The binder covers a mixed surface on a nitroreductase from Rhodobacterales. Target helices present a patch of leucine, methionine and alanine edged by arginines, and beside it lie a short strand and several loops.

Target sequence: MSAIETLVEIMSDRYSCRAFLPDPVPDTDLVRIVETARHVPSWCNAQPWQVEITRGAATDRLRDSLQKTVLAGTPPAPDLDWPAKYTGDYAERRRTCGFQLYDAVGIEKSDRAGRAAQMMRNYAFFDAPHVAIIHSPSELGPYGAMDTGGFVAAFTLAATALGVATIPQAAIAAYAPQLKAHLGIGDDRLILCAISLGYADKDAPANSFRTERAEAADILRWHDT

Starting binder, a 91-residue minibinder: GDDSDEYIEFIKEQLKQVKNMSPEERLELMLLILEELNDIDDDDDLDELLEEIAEEMAEDNGDEDEVEFLRMLQLFFDMFKDEAMAMPEFE

Computed backbone of the complex, before any changes:
Amino acid sequence: MSAIETLVEIMSDRYSCRAFLPDPVPDTDLVRIVETARHVPSWCNAQPWQVEITRGAATDRLRDSLQKTVLAGTPPAPDLDWPAKYTGDYAERRRTCGFQLYDAVGIEKSDRAGRAAQMMRNYAFFDAPHVAIIHSPSELGPYGAMDTGGFVAAFTLAATALGVATIPQAAIAAYAPQLKAHLGIGDDRLILCAISLGYADKDAPANSFRTERAEAADILRWHDT
Amino acid sequence: GDDSDEYIEFIKEQLKQVKNMSPEERLELMLLILEELNDIDDDDDLDELLEEIAEEMAEDNGDEDEVEFLRMLQLFFDMFKDEAMAMPEFE
């Protein structure tokens, strides 16, 4: 298989996993993911990404702390503002993706309790044995975050190549102050997302769908005149 | 009373239990309340109901745990108002 065919296979096999087995990922594989993802480029080679990874009891402590924070009604305070609204094609794609999940797990559109229960799974890390907290320096602003988004993508691809499932989550980043306090991350960092990771429960309904991709012709616009 | 009075009394009765609950039990209670409120089709009516309960608790110097729980319920409802669903993760 050619290099491009191998890359396409890994890129297309990667998906966001919403149900994990409890088995821990070996430390050597966790390190291998980072050793692979570190090769991504960055503006001026600044390499702004930093990763905090939990394992064992540390994952359980963070999960418990985060669930208590959410269930106390703590207002979100993300370092990066979420989009206020999606419109046009972006809104339609968001709706399609959300209904794929709800259809897969049997949640009707009108079922507020079902939607709330599914959303709370984020704060349980979907039962994953590990979570990676991804942050970049605030001084590098949007370009530092853009570089780190490339690292996140590579992280998930490296994990896929090792048979490790992932889900990057903005929901967890909403509690940036609490994450920083818990993990000793400085105020000079922006929490960008979390990545829950482990081995997929492949039989779980939440893992039965795959999201669509726009065609290359809809992405690419030539300029030859 | 009217239909809103029935919902208000239901929720207020459930809130009395909150101070003795674990976080897991509070999640289960939130899900129960949201299920009971599914009959309220209009999101504005549900907002009004939740705000009315919050005002009553402020007047009565409501228990801190009850206030925290009601705030959580309001935040969750605000997240689901838009039919566009809960925030999808990185896909």
């Amino acid at each position: 298989m050619s290099a491009i065919e191998t890359l396409v296979e890994i890129m297309s096999d990667r998906y966001s996993c919403r149900a994990f087995l409890p088995d821990p990922v070996p430390d050597t594989d966790l390190v291998r993911i980072v050793e692979t993802a570190r090769h991504v480029p960055s503006w001026c080679n600044a390499q702004p990404w930093q990763v905090e990874i939990t394992r064992g009891a540390a994952t359980d402590r963070l999960r418990d702390s985060l669930q208590k924070t959410v269930l106390a009604g703590t207002p979100p305070a993300p370092d990066l503002d979420w989009p206020a609204k999606y419109t046009g094609d972006y809104a339609e794609r968001r709706r399609t993706c959300g209904f794929q999940l709800y259809d897969a797990v049997g949640i009707e559109k009108s079922d507020r309790a079902g939607r709330a229960a599914q959303m709370m799974r984020n704060y349980a890390f979907f039962d994953a044995p590990h979570v990676a907290i991804i942050h970049s320096p605030s001084e590098l602003g949007p370009y530092g975050a853009m570089d780190t988004g490339g690292f996140v993508a590579a992280f998930t691809l490296a994990a896929t190549a090792l048979g490790v499932a992932t889900i990057p989550q903005a929901a967890i980043a909403a509690y940036a102050p609490q994450l920083k306090a818990h993990l000793g991350i400085g105020d000079d960092r922006l929490i960008l997302c979390a990545i829950s990771l482990g081995y997929a429960d492949k039989d779980a309904p939440a893992n039965s769908f795959r999201t669509e991709r726009a065609e290359a012709a809809d992405i690419l616009r030539w300029h030859d005149t | 009373g009217d239909d809103s009075d029935e919902y208000i009394e239901f929720i207020k009765e459930q809130l009395k239990q909150v101070k003795n609950m674990s976080p897991e039990e509070r999640l289960e209670l939130m899900l129960l309340i949201l299920e009971e409120l599914n009959d309220i089709d209009d999101d504005d009516d549900l907002d009004e109901l939740l705000e009315e309960i919050a005002e009553e608790m402020a007047e009565d110097n409501g228990d801190e745990d009850e206030v925290e729980f009601l705030r959580m319920l309001q935040l969750f409802f605000d997240m689901f108002k838009d039919e566009a669903m809960a925030m999808p993760e990185f896909e």

The binder's second and fourth helices lie against the helical patch, while its tail, residues 83 to 91, runs toward the strand. All structures and outcomes here are computed predictions, untested by experiment. Each trial modifies the current lead, initially the starting binder, and is compared with it.

## Trial 1: Two helices and the tail's tip

The replacements are L27→Y, F80→M and E91→N. Binder L27 touches target L71 and M120, F80 meets target R115, A116 and M119, and E91 forms a salt bridge with target R18.

Predicted binding is stronger, and all three carry forward. Y27 and M80 keep their predecessors' partners, while N91 hydrogen-bonds to target R18. The gain cannot be assigned to one replacement, but that salt bridge appears dispensable.

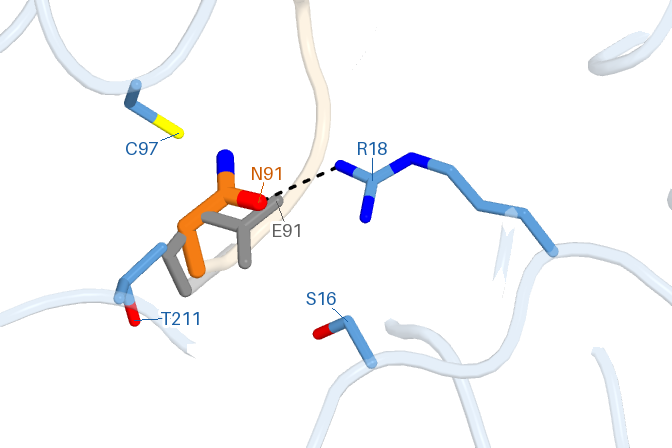
E91→N near target R18 and C97, with the old side chain gray, the new one orange and target residues blue. These views use one predicted model apiece and draw its polar contacts as dashes; the discussion ignores those that don't recur across predictions.

## Trial 2: Around an arginine

N38→L and F77→L both change binder residues at target R112. N38 hydrogen-bonds to its backbone, and F77 rests against it.

Predicted affinity falls sharply, and the variant cannot be placed reliably. Leucine offers neither asparagine's hydrogen bond nor phenylalanine's flat face, so either loss could matter.

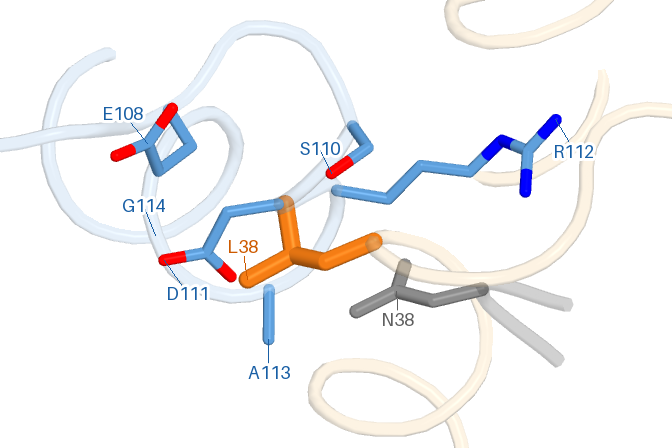
N38→L near target S110 and R112, with the variant laid onto the earlier pose.

## Trial 3: Across the helical patch

This trial combines Y27→H, L34→R and F76→H. Binder Y27 contacts target L71 and M120, L34 contacts target R112 and A113, and F76 covers target V70, A116, M119 and M120.

Predicted binding is much weaker, with no dependable pose. Histidines probably cover this greasy surface poorly, and the new arginine may repel target R112.

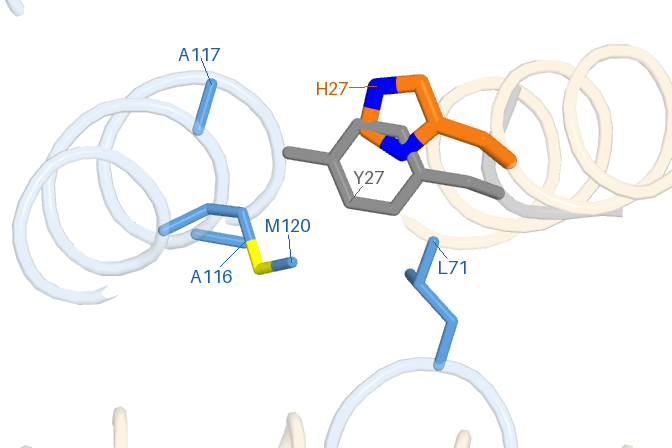
Y27→H near target L71 and M120, with the variant laid onto the earlier pose.

## Trial 4: Glycines in the tail

E83→G and M85→G remove two binder side chains. E83 has no steady partner, while M85 leans on target R94 and hydrogen-bonds to it through the backbone.

Predicted affinity is lower. G83 only grazes the target, G85 loses the hold on target R94, and contacts shift along the fourth helix. Two glycines so close together may leave the tail too flexible.

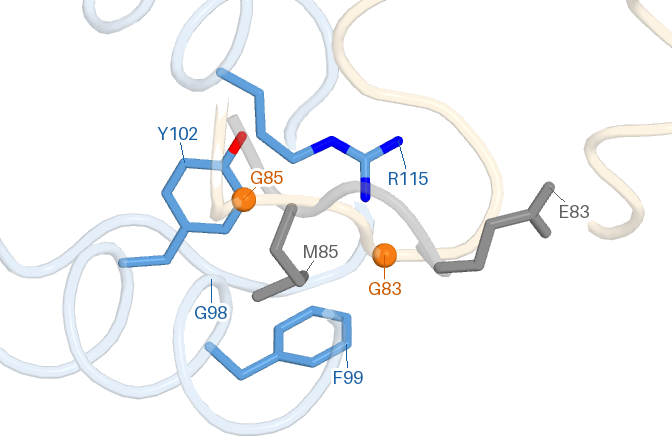
E83→G and M85→G near target F99, Y102 and R115, with the old binder laid onto the new pose.

## Trial 5: Along the fourth helix

The binder receives E68→K, M72→Q and F77→Y. The old residues touch target A72, L71 and R112, respectively.

The combination is predicted to be damaging, and its placement is uncertain. Glutamine may suit the target's leucine poorly, or tyrosine's hydroxyl may not fit, but neither explanation is tested alone.

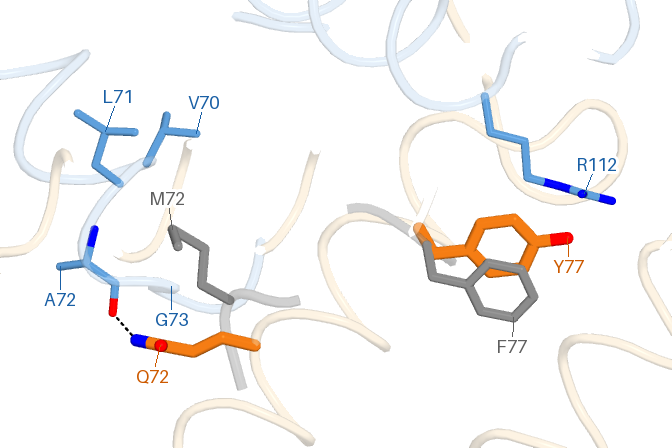
M72→Q and F77→Y near target L71 and R112.

## Trial 6: Three glutamates

Next come E35→K, E68→G and E89→V. Binder E35 brushes target A113, and E68 rests on target A72. E89 forms a salt bridge with target R18 and touches target N122 and I167.

Predicted affinity rises, making this the current lead. K35 settles against target A113, G68 makes little contact, and V89 lies on target I167 and Q169. Valine's branched, nonpolar side chain plausibly suits this strand, though the credit may be shared.

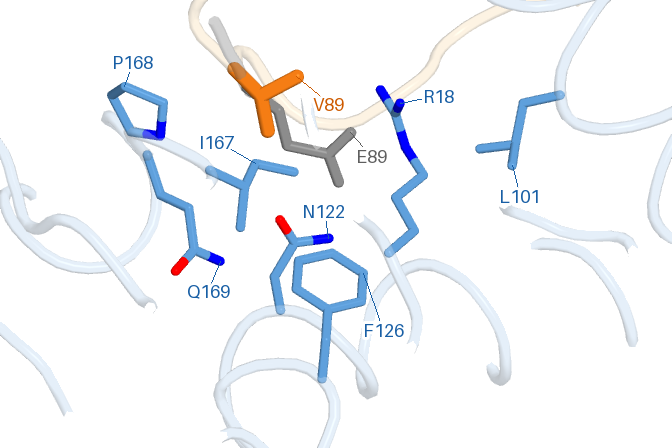
E89→V near target R18, I167 and Q169.

## Trial 7: A large ring and a shorter acid

L31→W is paired with E83→D. Binder L31 sits on target A113 and A117, while E83 lightly touches target F99, Y102, K109 and R115.

Predicted binding is far weaker, and no convincing pose emerges. Tryptophan may be too bulky where the helices approach closely, although the aspartate could contribute.

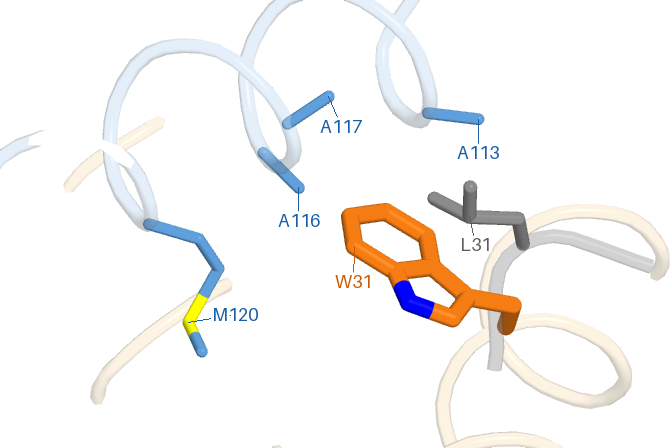
L31→W near target A113 and A117.

## Trial 8: The middle of the tail

A86→D is the only replacement. The binder's alanine makes just glancing contact with target G98, L101 and Y102.

The change is predicted to be advantageous and joins the current lead. D86 forms a salt bridge with target R18 and packs against target L101, while binder E83 gains a salt bridge with target R95. The aspartate likely helps by restoring an acidic partner to target R18, which lost the binder's glutamates at 89 and 91.

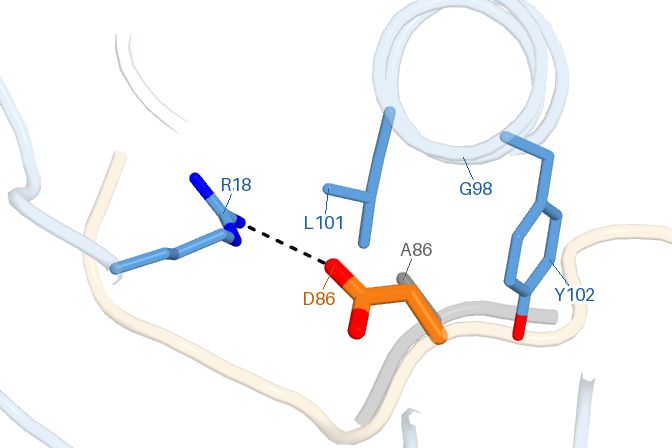
A86→D near target R18 and L101.

## Trial 9: Two aromatic replacements

Here the replacements are L34→F and F90→Y. Binder L34 touches target R112 and A113. F90 lies against target V152 and P168, with backbone hydrogen bonds to target S16 and P168.

Predicted affinity is higher, and both are kept. Y90 preserves the old contacts, while F34 also reaches target A116, as does binder M30. Fuller coverage of the alanine patch is a plausible cause, though the tyrosine may help too.

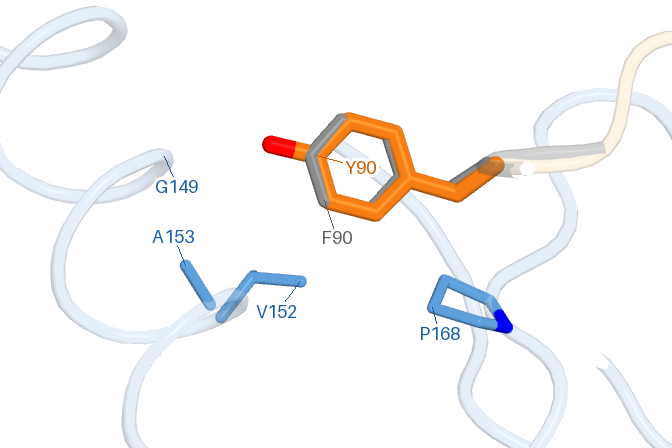
F90→Y near target V152 and P168.

## Trial 10: Three separate sites

This variant carries L15→V, M72→L and E83→G. Binder L15 has no lasting target contact, M72 touches target L71 and G73, and E83 forms salt bridges with target R95 and K109.

Predicted binding is essentially unchanged, so the current lead stays. V15 and G83 have no steady partners, and L72 rests on target V70 and L71. Leucine seems an adequate hydrophobic substitute, and E83's salt bridges look expendable.

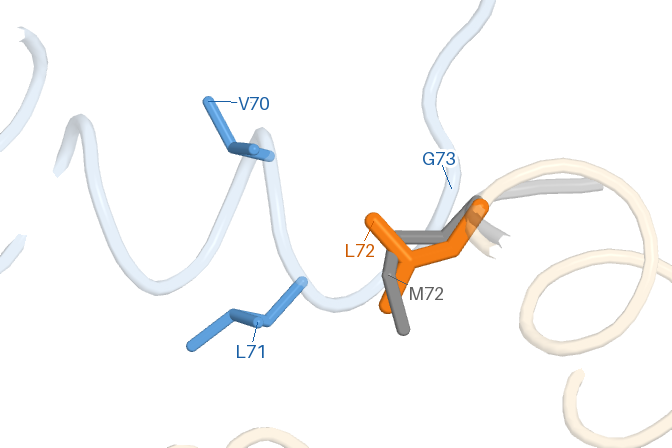
M72→L near target V70, L71 and G73.

## Trial 11: One methyl group

A84→G trims a binder residue that rests against target R94.

The replacement is predicted to be tolerated, but is not retained. Glycine barely reaches the arginine, suggesting that the methyl contact contributes little.

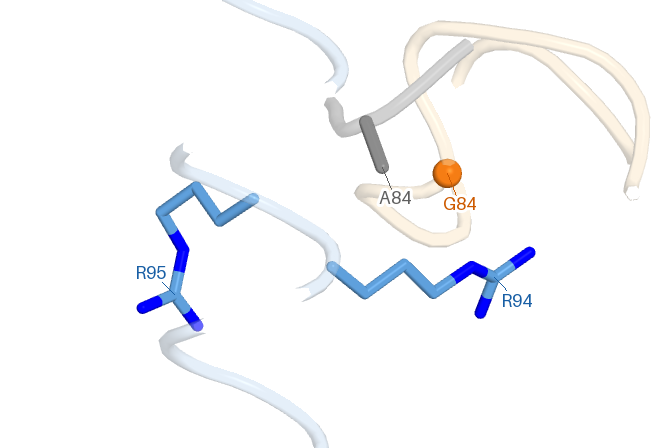
A84→G near target R94 and R95.

## Trial 12: Moving charges

D65→N and M79→E accompany E83→G. Binder D65 has no regular partner, M79 lies on target M119, and E83 pairs with target R95 and K109.

Predicted affinity drops steeply, leaving no reliable pose. Since E83→G was tolerated in trial 10, suspicion falls on M79→E, which puts a charge where methionine met methionine.

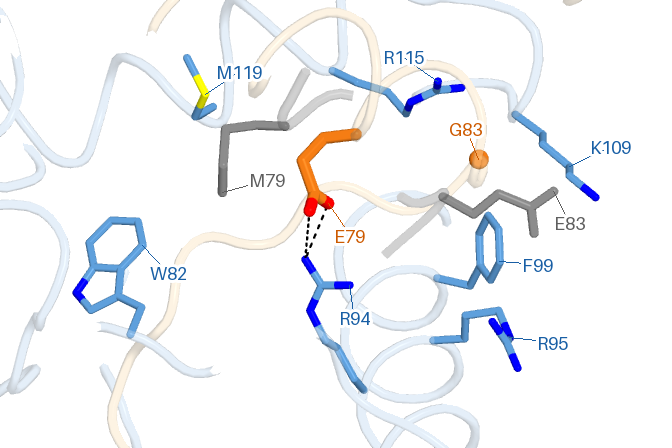
E83→G and M79→E near target R95, K109 and M119.

## Trial 13: The patch and its rim

The replacements are R26→F, R71→S and F76→Y. Binder R26 skims target L71 and A72, while R71 hydrogen-bonds to target G73's backbone and touches target P75. F76 nestles among target V70, A116, M119, M120 and Y123.

Predicted binding is much weaker. F26 gains packing on target L71, but S71 loses the arginine's hold, and Y76 no longer contacts target A116 or Y123. As with the earlier histidine, polarity at 76 may be unwelcome, though the lost arginine could matter as much.

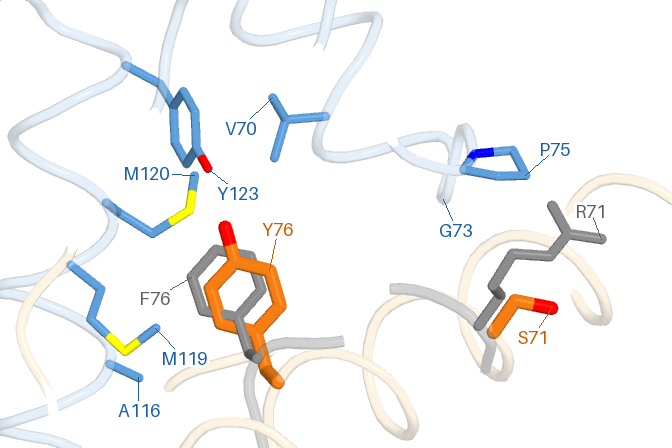
F76→Y and R71→S near target G73, P75, M119 and M120.

## Trial 14: Toward the edge

This trial makes P23→T, D65→N and L75→M. Binder P23 touches target K68, D65 has no steady contact, and L75 meets target P76.

Predicted affinity holds about level, and the current lead stands. T23 keeps the old contact and adds target Q67, M75 still meets target P76, and N65 remains without a partner. These positions seem permissive, which further implicates M79→E in trial 12.

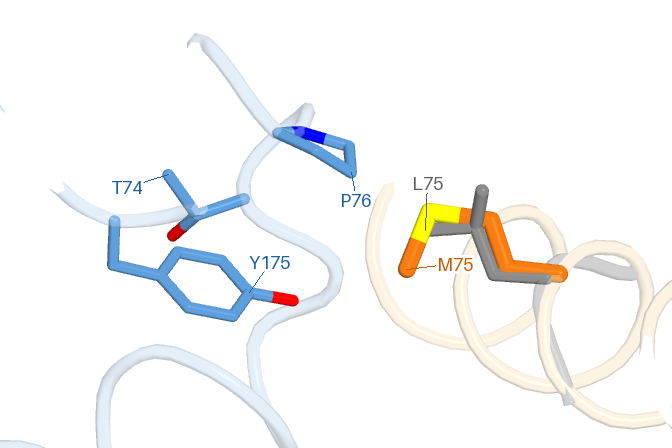
L75→M near target T74 and P76.

## Trial 15: Rings and a branch

P23→H, L37→Y and M87→I are tried together. Binder P23 contacts target K68, L37's backbone hydrogen-bonds to target R112, and M87 sits among target M119, N122, Y123 and A171.

Predicted affinity falls. Y37 and I87 keep those contacts, and H23 adds a hydrogen bond to target D64. However, binder E24 now approaches that same acid, and binder P88 loses its packing on target A170. Repulsion or a disturbed tail might outweigh the new bond.

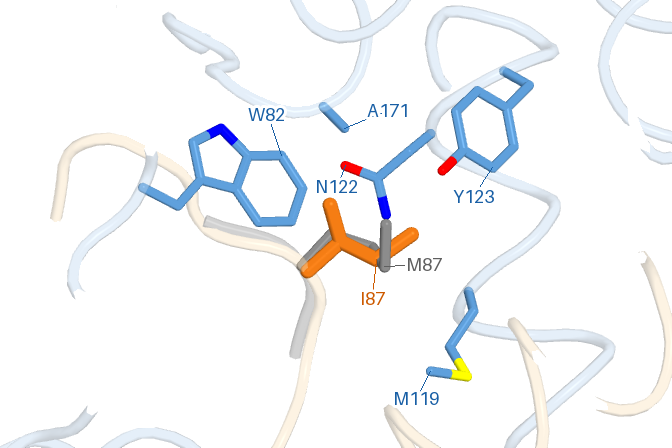
M87→I near target M119, Y123 and A171.

## Trial 16: Proline in a helix

F34→P replaces the binder ring that covers target R112, A113 and A116.

The change is predicted to be severely damaging. P34 only brushes target A113, and binder R71 and F76 also lose contacts. Proline probably both strips away packing and distorts the helix, since it cannot donate a backbone hydrogen bond.

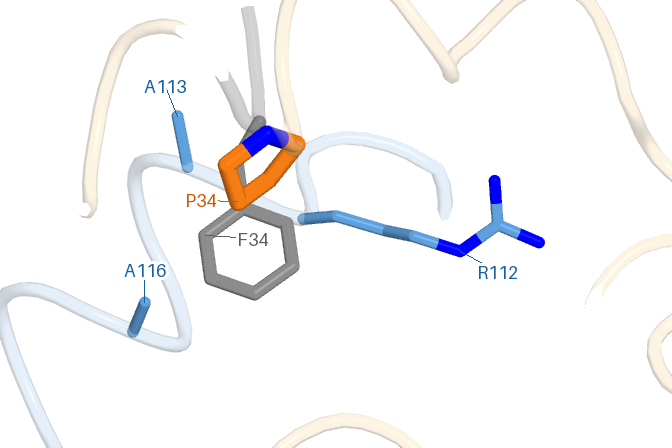
F34→P near target R112, A113 and A116.

## Trial 17: A tail methionine

M85→G now appears alone. Binder M85 packs against target Y102 and R115, and its backbone hydrogen-bonds to target Y102.

Predicted binding is about the same, and the current lead remains. G85 keeps the hydrogen bond, so the side chain seems optional. Trial 4's loss may reflect the paired glycines or that earlier design's different tail contacts.

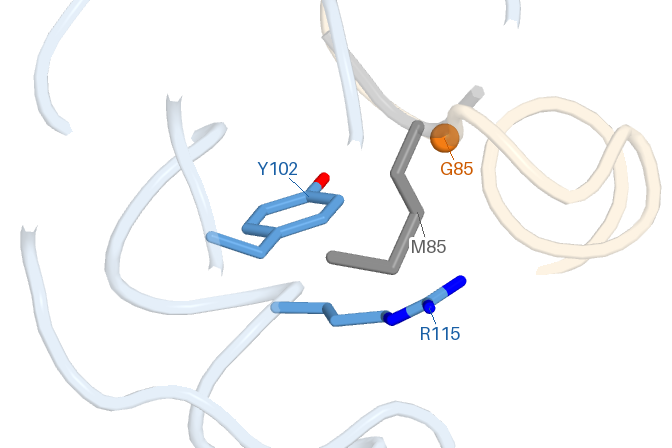
M85→G near target Y102 and R115.

## What this target wants

The best design comes from trial 9, with much stronger predicted binding than the start and a confidently modelled interface. It carries L27→Y, L34→F, E35→K, E68→G, F80→M, A86→D, E89→V, F90→Y and E91→N.

Final sequence: GDDSDEYIEFIKEQLKQVKNMSPEERYELMLLIFKELNDIDDDDDLDELLEEIAEEMAEDNGDEDEVGFLRMLQLFFDMMKDEAMDMPVYN

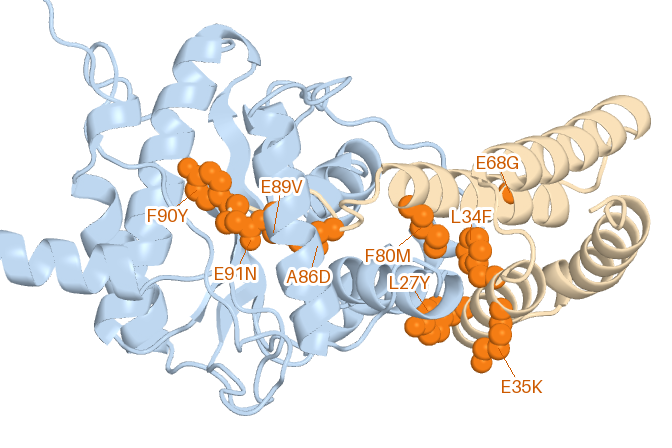
The final complex, with the target pale blue, the binder pale orange and side chains that differ from the start as orange spheres.

The predictions favor hydrophobic coverage of the helical patch: aromatic rings at binder positions 27, 34 and 76, leucine at 31, methionine or leucine at 72, and methionines at 79 and 80. Around target R112, they favor keeping binder N38's hydrogen bond, D43's salt bridge and F77's ring, with binder R71 holding the patch's rim. Most of these preferences are inferred from combined replacements or persistent contacts.

In the tail, the clearest predicted gain comes from aspartate at binder position 86, facing target R18. Valine at 89, tyrosine at 90 and asparagine at 91 accompany improvements, while the side chains at 83, 84 and 85 each appear dispensable.

The predictions argue against proline at binder position 34 and, less directly, against arginine there, tryptophan at 31, polar groups at 76 or 79, and paired glycines in the tail. They favor a binder with intact helices, snug nonpolar packing on the patch, and acids placed where they can reach the target's arginines.